# A helical minibinder against a Bacillaceae DUF4325 protein

The binder covers a surface of the DUF4325 domain-containing protein from Bacillaceae where two loops lie beside several helices. One loop offers a small hydrophobic patch, while the helices present many polar and charged side chains. The 65-residue binder lays two helices across this surface.

Target sequence: MERVFVKDIINSKIAVSPEKGELLYRYLENAIHKRKKTTLSFLDVNDTTTAFLNKAIGNLYNHFSSDVLNQTLTIADMDNLDKYLLSKVITRAKLDIKTNENLTKNIDEVFENE

Starting binder: NEEEKEEREKMKKEVRQIMVIFEEIMDPLFSIAEENGDKETEKILEEIEDGFGSVVDKLLESLED

This is the structural model for those sequences.
């Protein structure tokens, strides 16, 4: 188990932009591919947005199953607002995956019936 | 000087208040789009969130010492 800090990965206490979210995403993606159990700490992060969290964490659900993420990634040291924002981002990401799968299936059926 | 630092801290608080208001405005727009199955509007709303995040990052970073 390795403990890593958001502020160190993005080199800032301001975790609000999608660009910085992408930096965190790439770090987490690499750690998860290696099945490296990681505790990601939000200690001393002053600001967080859904834009950042969606790129950094929400996007992981497009590439990994919830089971893999639950086994490899733990989020720590969030205040209540950050937890609320993260829960919205994760819920939205899981809903989008289900909706896109249904839409993709319907498109495939149209093309297959030609 | 101390007056300039205090003014920057005041402006950072204003930006953070705007960040809260932004979330409150965006939530019902996302809810309406999701309820209607309007994926195109959901995508546009996500792009607006991204642009807002980029703007507030620049503002907050410029107000740091």
């Amino acid at each position: 188990m390795e403990r890593v800090f958001v502020k160190d990965i993005i080199n800032s206490k301001i975790a609000v932009s999608p660009e910085k979210g992408e930096l965190l995403y790439r770090y987490l993606e690499n750690a998860i591919h290696k099945r490296k159990k990681t505790t990601l700490s939000f200690l001393d992060v002053n600001d967080t947005t859904t834009a950042f969290l969606n790129k950094a964490i929400g996007n992981l659900y497009n590439h990994f199953s919830s089971d893999v993420l639950n086994q490899t990634l733990t989020i720590a040291d969030m205040d209540n607002l950050d937890k609320y924002l993260l829960s919205k981002v994760i819920t939205r990401a899981k809903l989008d995956i289900k909706t896109n799968e249904n839409l993709t299936k319907n498109i495939d059926e149209v093309f297959e019936n030609e | 000087n101390e007056e300039e630092k205090e003014e920057r801290e005041k402006m950072k608080k204003e930006v953070r208040q705007i960040m809260v208001i932004f979330e409150e405005i965006m939530d019902p727009l996302f809810s309406i789009a999701e309820e209607n199955g309007d994926k195109e509007t959901e995508k546009i709303l996500e792009e607006i969130e991204d642009g807002f995040g980029s703007v507030v990052d620049k503002l907050l970073e410029s107000l740091e010492d």

All structures and binding outcomes here are computational predictions, and none has been measured. Each design changes the working design, meaning the best binder so far, and replaces it only if the modelled interface improves.

## The binder's first helix

Arg16Val/Phe30Ala changes two binder residues: Arg16, which forms a salt bridge with target Asp47, and Phe30, which rests against target Arg92. The modelled interface deteriorates sharply, and the binder can no longer be placed reliably. Both replacements are shorter and probably leave their partners out of reach, though the two effects cannot be separated.

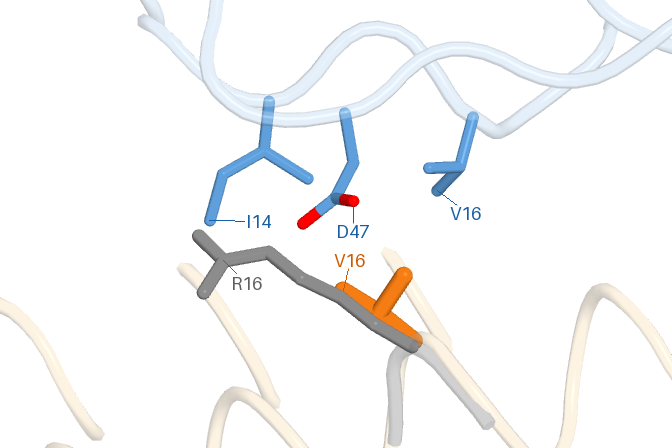
Arg16Val near target Ile14, Val16 and Asp47, with the old binder laid onto the new pose, the old side chain gray, the new one orange and target residues blue. Each close-up shows one of several predicted models, with close polar atoms joined by dashes; the description keeps to bonds found in a majority of the models.

Glu34Tyr replaces a glutamate that only grazes target Arg92 and Leu95. The modelled interface improves, and this becomes the working design. Tyr34 makes no consistent target contact in this model, so its own contacts do not explain the gain. The effect may be indirect: binder Glu23 gains a hydrogen bond to the backbone of target Thr50, and binder Glu49 settles against target Thr50 and Ala51.

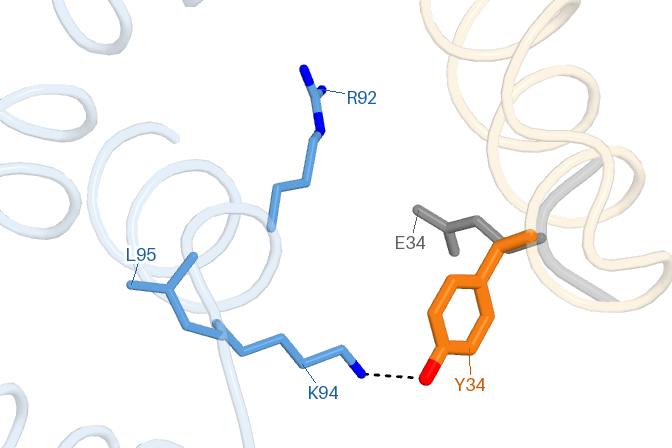
Glu34Tyr with target Arg92, Lys94 and Leu95.

## The second helix along the target's Val16 loop

Binder Asp57 lies against target Val16 and Ser17 and forms a salt bridge with target Lys20. With Asp57Glu, the modelled interface deteriorates. Glutamate keeps those contacts and adds a hydrogen bond to Ser17, but it also brings its charge near target Glu19, while binder Glu61 loses contact with target Ser12 and Ile14. These costs may outweigh the new bond.

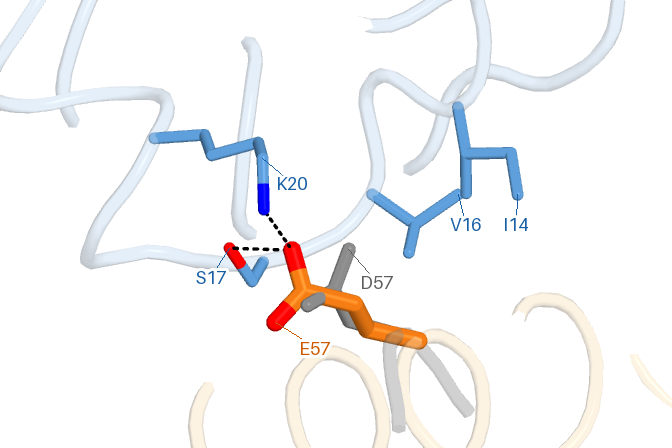
Asp57Glu with target Ile14, Val16, Ser17 and Lys20.

Asp57Tyr puts an aromatic ring in place of the same salt-bridging aspartate. Here the modelled interface deteriorates greatly. The ring touches target Ile14, Val16, Ser17 and Lys20, but the wider packing apparently cannot make up for the lost charge pair.

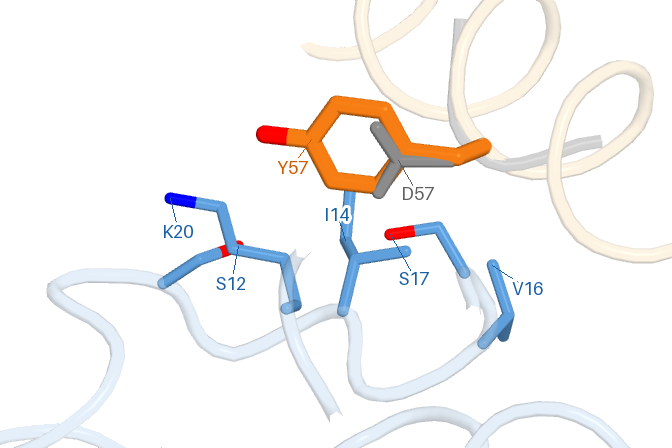
Asp57Tyr with target Ser12, Ile14, Val16, Ser17 and Lys20.

A turn further along, Leu60Pro changes a leucine that sits against target Ile14 and Asp47. The result is a severe deterioration, with no dependable model of the complex. Proline lacks the backbone hydrogen that a helix uses for bonding, so it probably distorts the helix as well as removing the leucine's packing.

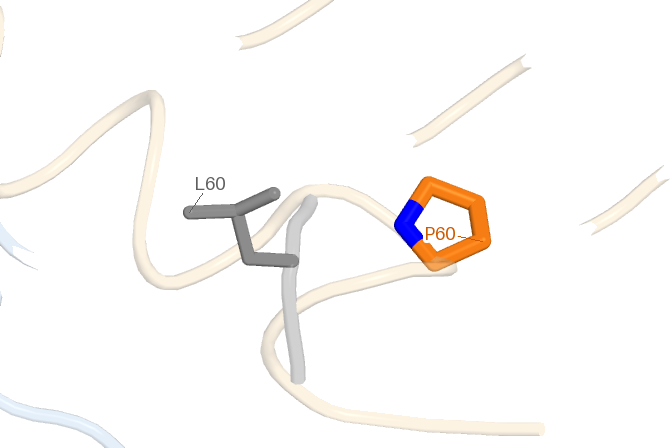
Leu60Pro, with the old binder laid onto the new pose.

Gly53Ala adds a methyl group where the binder only skims target Val16, Ser17, Pro18 and Ala51. The modelled interface is essentially unchanged, so glycine stays. Alanine touches Val16 and binder Asp57 gains hydrogen bonds to the target backbone, but binder Glu49 loses its bond to target Thr50, and the gains and losses may cancel.

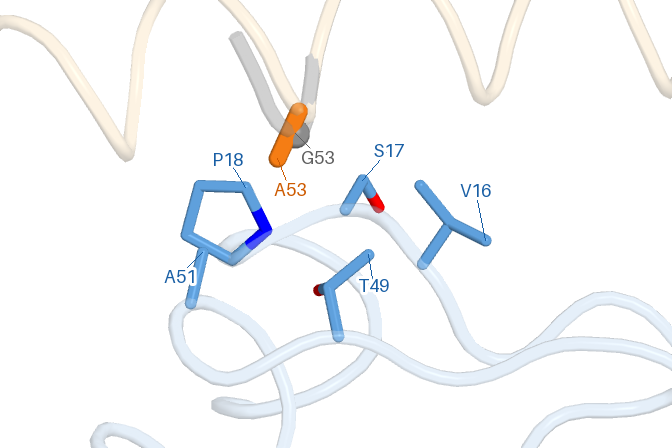
Gly53Ala with target Val16, Ser17, Pro18, Thr49 and Ala51.

## The polar centre and its flanks

Glu49Gln/Asp57Glu again lengthens the aspartate paired with target Lys20. It also neutralizes binder Glu49, which touches target Thr50 and Ala51, hydrogen-bonds to Thr50 and forms a salt bridge with target Arg92. The modelled interface improves, and both changes are carried forward. Gln49 hydrogen-bonds to Thr50 and Arg92, binder Asp27 picks up a salt bridge with Arg92, and Glu57 keeps the pairing with Lys20. Since Asp57Glu alone is unfavorable, the gain appears to depend on the glutamine, whose amide can both donate and accept hydrogen bonds.

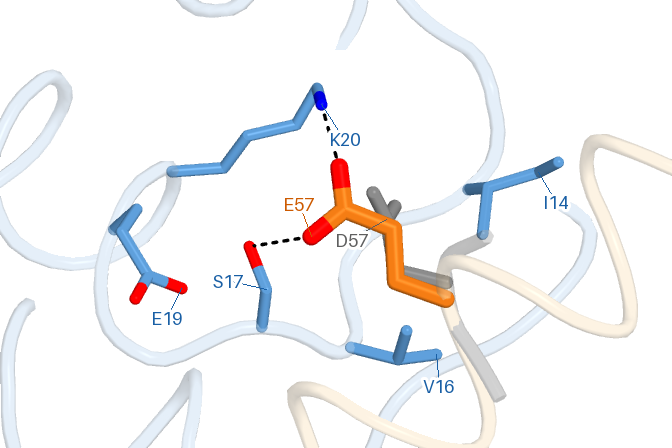
Asp57Glu with target Ile14, Val16, Ser17, Glu19 and Lys20.

Glu46Tyr replaces a carboxylate that sits close to another on target Asp96. This improves the modelled interface, and Tyr46 joins the working design. The tyrosine leans on target Asn54 and hydrogen-bonds to Asp96, while binder Gln49 gains a bond to the backbone of target Thr50. Exchanging a repulsion for a hydrogen bond and some packing is the likely explanation.

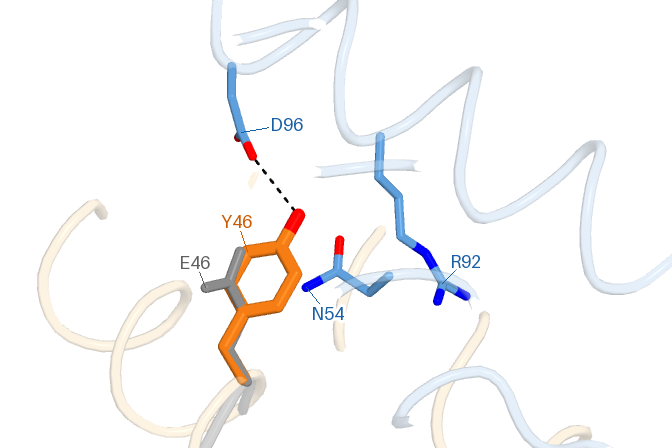
Glu46Tyr with target Asn54, Arg92 and Asp96.

## The Ile14 edge and the binder's ends

Leu60Trp enlarges the binder residue that meets target Ile14 and Asp47. The modelled interface deteriorates. Tryptophan keeps Ile14 and reaches target Val16 but gives up Asp47, suggesting that the broad ring fits this spot less well.

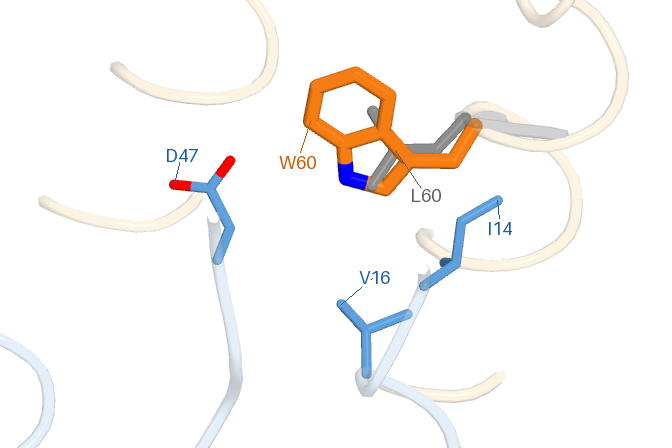
Leu60Trp with target Ile14, Val16 and Asp47.

Leu60Tyr offers the leucine's two partners a smaller ring with a hydroxyl. Again the modelled interface deteriorates. Tyrosine retains both contacts and even hydrogen-bonds to target Asp47, so the contacts leave the result unexplained; leucine's shape may simply fit better.

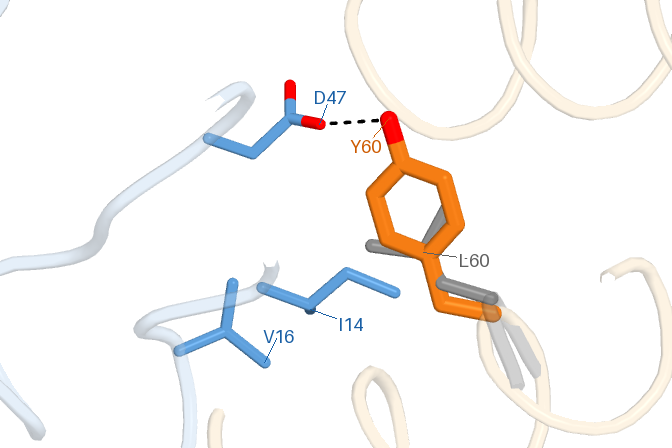
Leu60Tyr with target Ile14, Val16 and Asp47.

Glu7Met/Ser62Lys alters a position near each end of the binder, neither in regular contact with the target. The modelled interface holds level, and the pair is not kept. Neither new side chain engages the target, which probably explains the indifference.

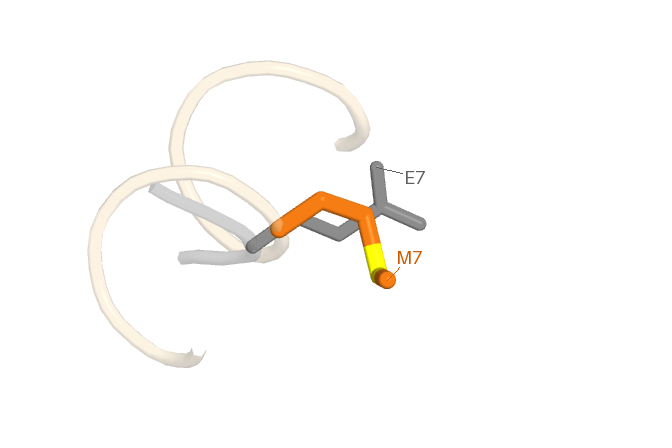
Glu7Met on the binder.

## The polar face of the second helix

Tyr46Asp/Glu57Tyr removes the ring that meets target Asn54 and Asp96, together with the glutamate paired with target Lys20. The modelled interface deteriorates. Asp46 finds a salt bridge with target Arg92 and Tyr57 spreads over the target's hydrophobic loop, but Lys20 loses its salt bridges to both binder positions 57 and 61. Either change could contribute.

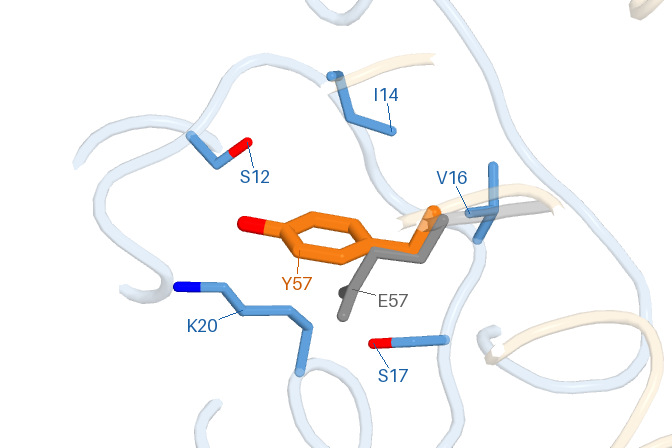
Glu57Tyr with target Ser12, Ile14, Val16, Ser17 and Lys20.

Binder Asp50 touches target Pro18 and pairs with target Lys55, while binder Glu61 pairs with target Lys20. Asp50Glu/Glu61Leu leaves the modelled interface about where it was, and the working design stands. Glu50 reproduces the aspartate's contacts, and Leu61 trades its predecessor's salt bridge for packing against target Ile14, perhaps an even exchange.

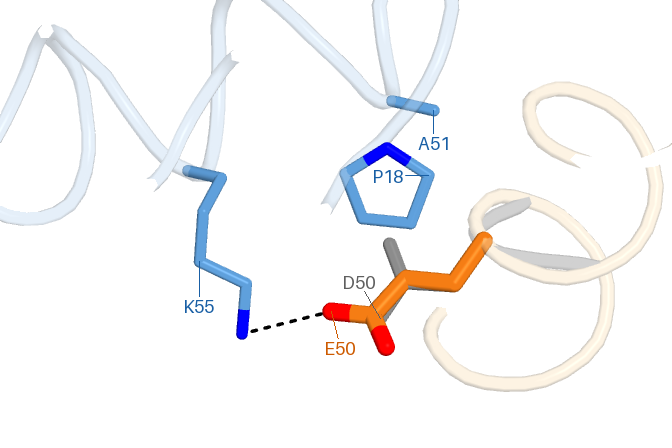
Asp50Glu with target Pro18, Ala51 and Lys55.

## Around target Thr50 and Ala51

Gln49Arg/Val55Ser changes the glutamine bonded to target Thr50 and Arg92, along with a valine that has no lasting target contact. A deterioration of the modelled interface follows. Arg49 lies against target Thr50, Ala51 and Asn54 without the glutamine's hydrogen bonds, and binder Asp27 loses its salt bridge to Arg92. Ser55 stays clear of the target, though this design alone cannot apportion the effect.

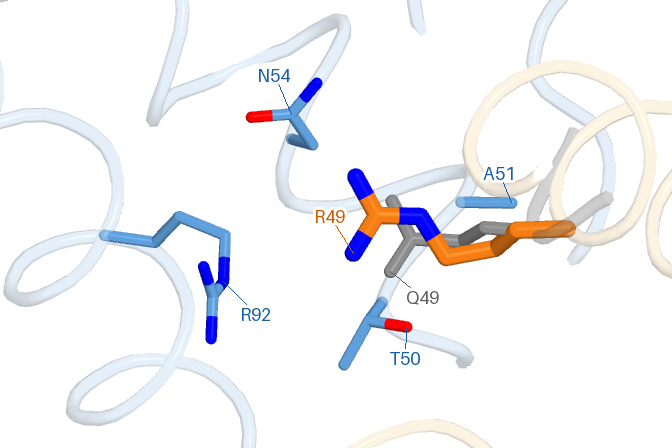
Gln49Arg with target Thr50, Ala51, Asn54 and Arg92.

Gln49Tyr puts a ring in place of that hydrogen-bonding amide, and the modelled interface deteriorates sharply. Tyrosine still bonds to target Arg92, but loses the bonds to target Thr50 and the contact with target Ala51. The rigid ring probably cannot satisfy both partners at once.

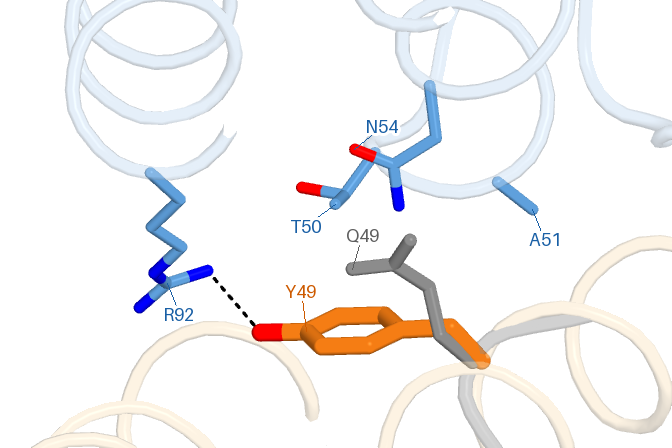
Gln49Tyr with target Thr50, Ala51, Asn54 and Arg92.

Gln49His swaps the link between target Thr50 and Arg92 for another side chain able to donate and accept hydrogen bonds. The modelled interface deteriorates greatly, leaving the binder's placement uncertain. There are no trustworthy contacts to interpret, but histidine may lack glutamine's reach and flexibility.

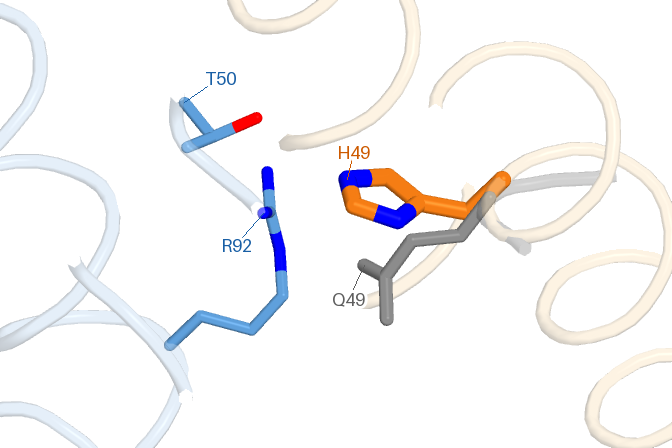
Gln49His near target Thr50 and Arg92, with the old binder laid onto the new pose.

Tyr46Asp/Gly53Ala replaces the tyrosine contacting target Asn54 and Asp96 and the glycine lying near target Val16. The deterioration in the modelled interface is large. Asp46 finds no stable partner, Ala53 touches Val16, and binder Gln49 loses its packing against target Thr50 and Ala51. Although alanine was tolerated in an earlier working design, these changes flank Gln49 and together may unseat it.

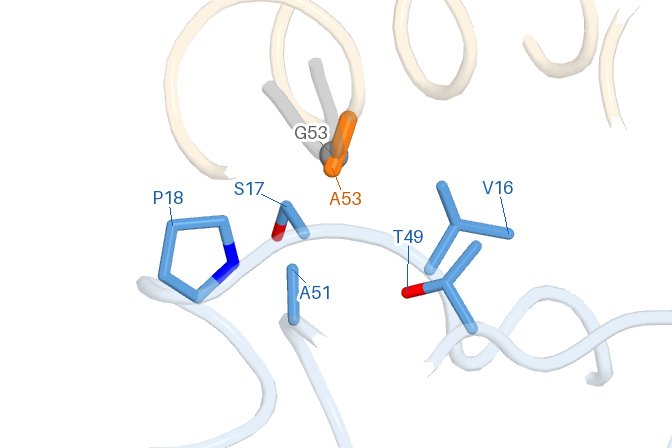
Gly53Ala with target Val16, Ser17, Pro18, Thr49 and Ala51.

Glu47Asp shortens a binder side chain that has no persistent target contact. The modelled interface shows no real change, and glutamate is retained. The aspartate also stays off the target and carries the same charge, so it presumably disturbs little.

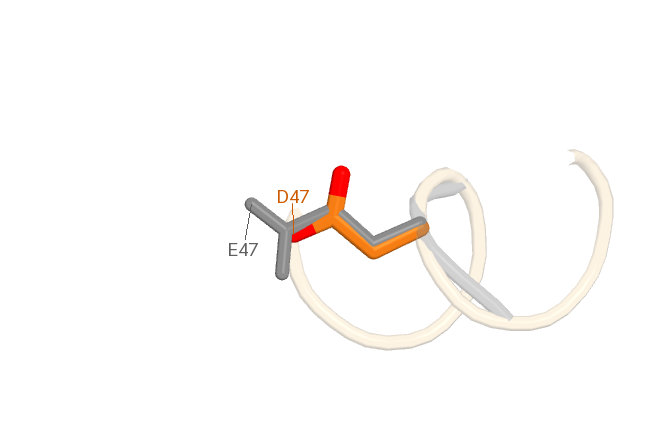
Glu47Asp on the binder.

Gln49Arg, now on its own, replaces the amide bonded to target Thr50 and Arg92. The modelled interface deteriorates severely. Arginine again touches target Thr50, Ala51 and Asn54 without hydrogen-bonding, and binder Tyr46 shifts its packing from Asn54 to Arg92. The lost bonds and a positive charge near Arg92 are plausible causes. Why the loss is milder alongside Val55Ser is unclear from the contacts.

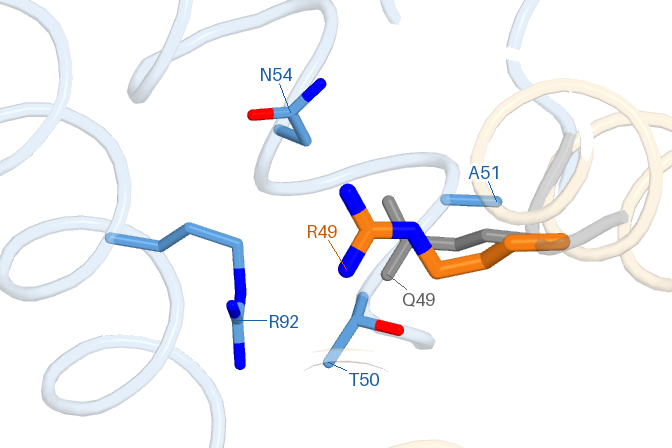
Gln49Arg with target Thr50, Ala51, Asn54 and Arg92.

## The whole interface

The best design carries Glu34Tyr/Glu46Tyr/Glu49Gln/Asp57Glu. Its modelled interface is greatly improved over the start and is predicted with confidence. In this complex, binder Tyr34 does reach the target, lying against Arg92, Leu95 and Asp96 and hydrogen-bonding to Asp96.

Final binder: NEEEKEEREKMKKEVRQIMVIFEEIMDPLFSIAYENGDKETEKILYEIQDGFGSVVEKLLESLED

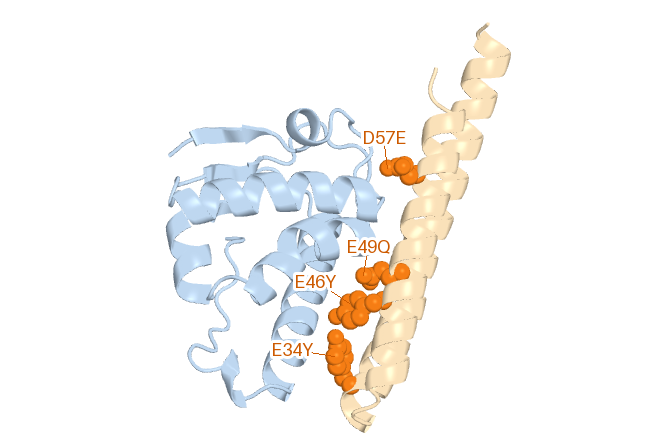
The final complex, with the target pale blue, the binder pale orange and the side chains that differ from the start as orange spheres.

At the centre, the predictions favor glutamine at binder position 49, a neutral, flexible link between target Thr50 and Arg92. Near target Asp96 they favor tyrosine over glutamate at binder positions 34 and 46. Along the target's hydrophobic loop they favor leucine at position 60 and an acid at 57 to pair with target Lys20, although glutamate there is part of an improvement only alongside Gln49.

Binder Arg16 and Phe30 appear worth keeping, at least as a pair. Binder Glu23, Asp27 and Asp50 complete the modelled network, meeting target Thr50, Lys88 and Lys55 respectively. The predictions argue against arginine, tyrosine or histidine at binder position 49, tyrosine at 57, and proline or large aromatic rings at 60, even where a bigger side chain touches more of the target.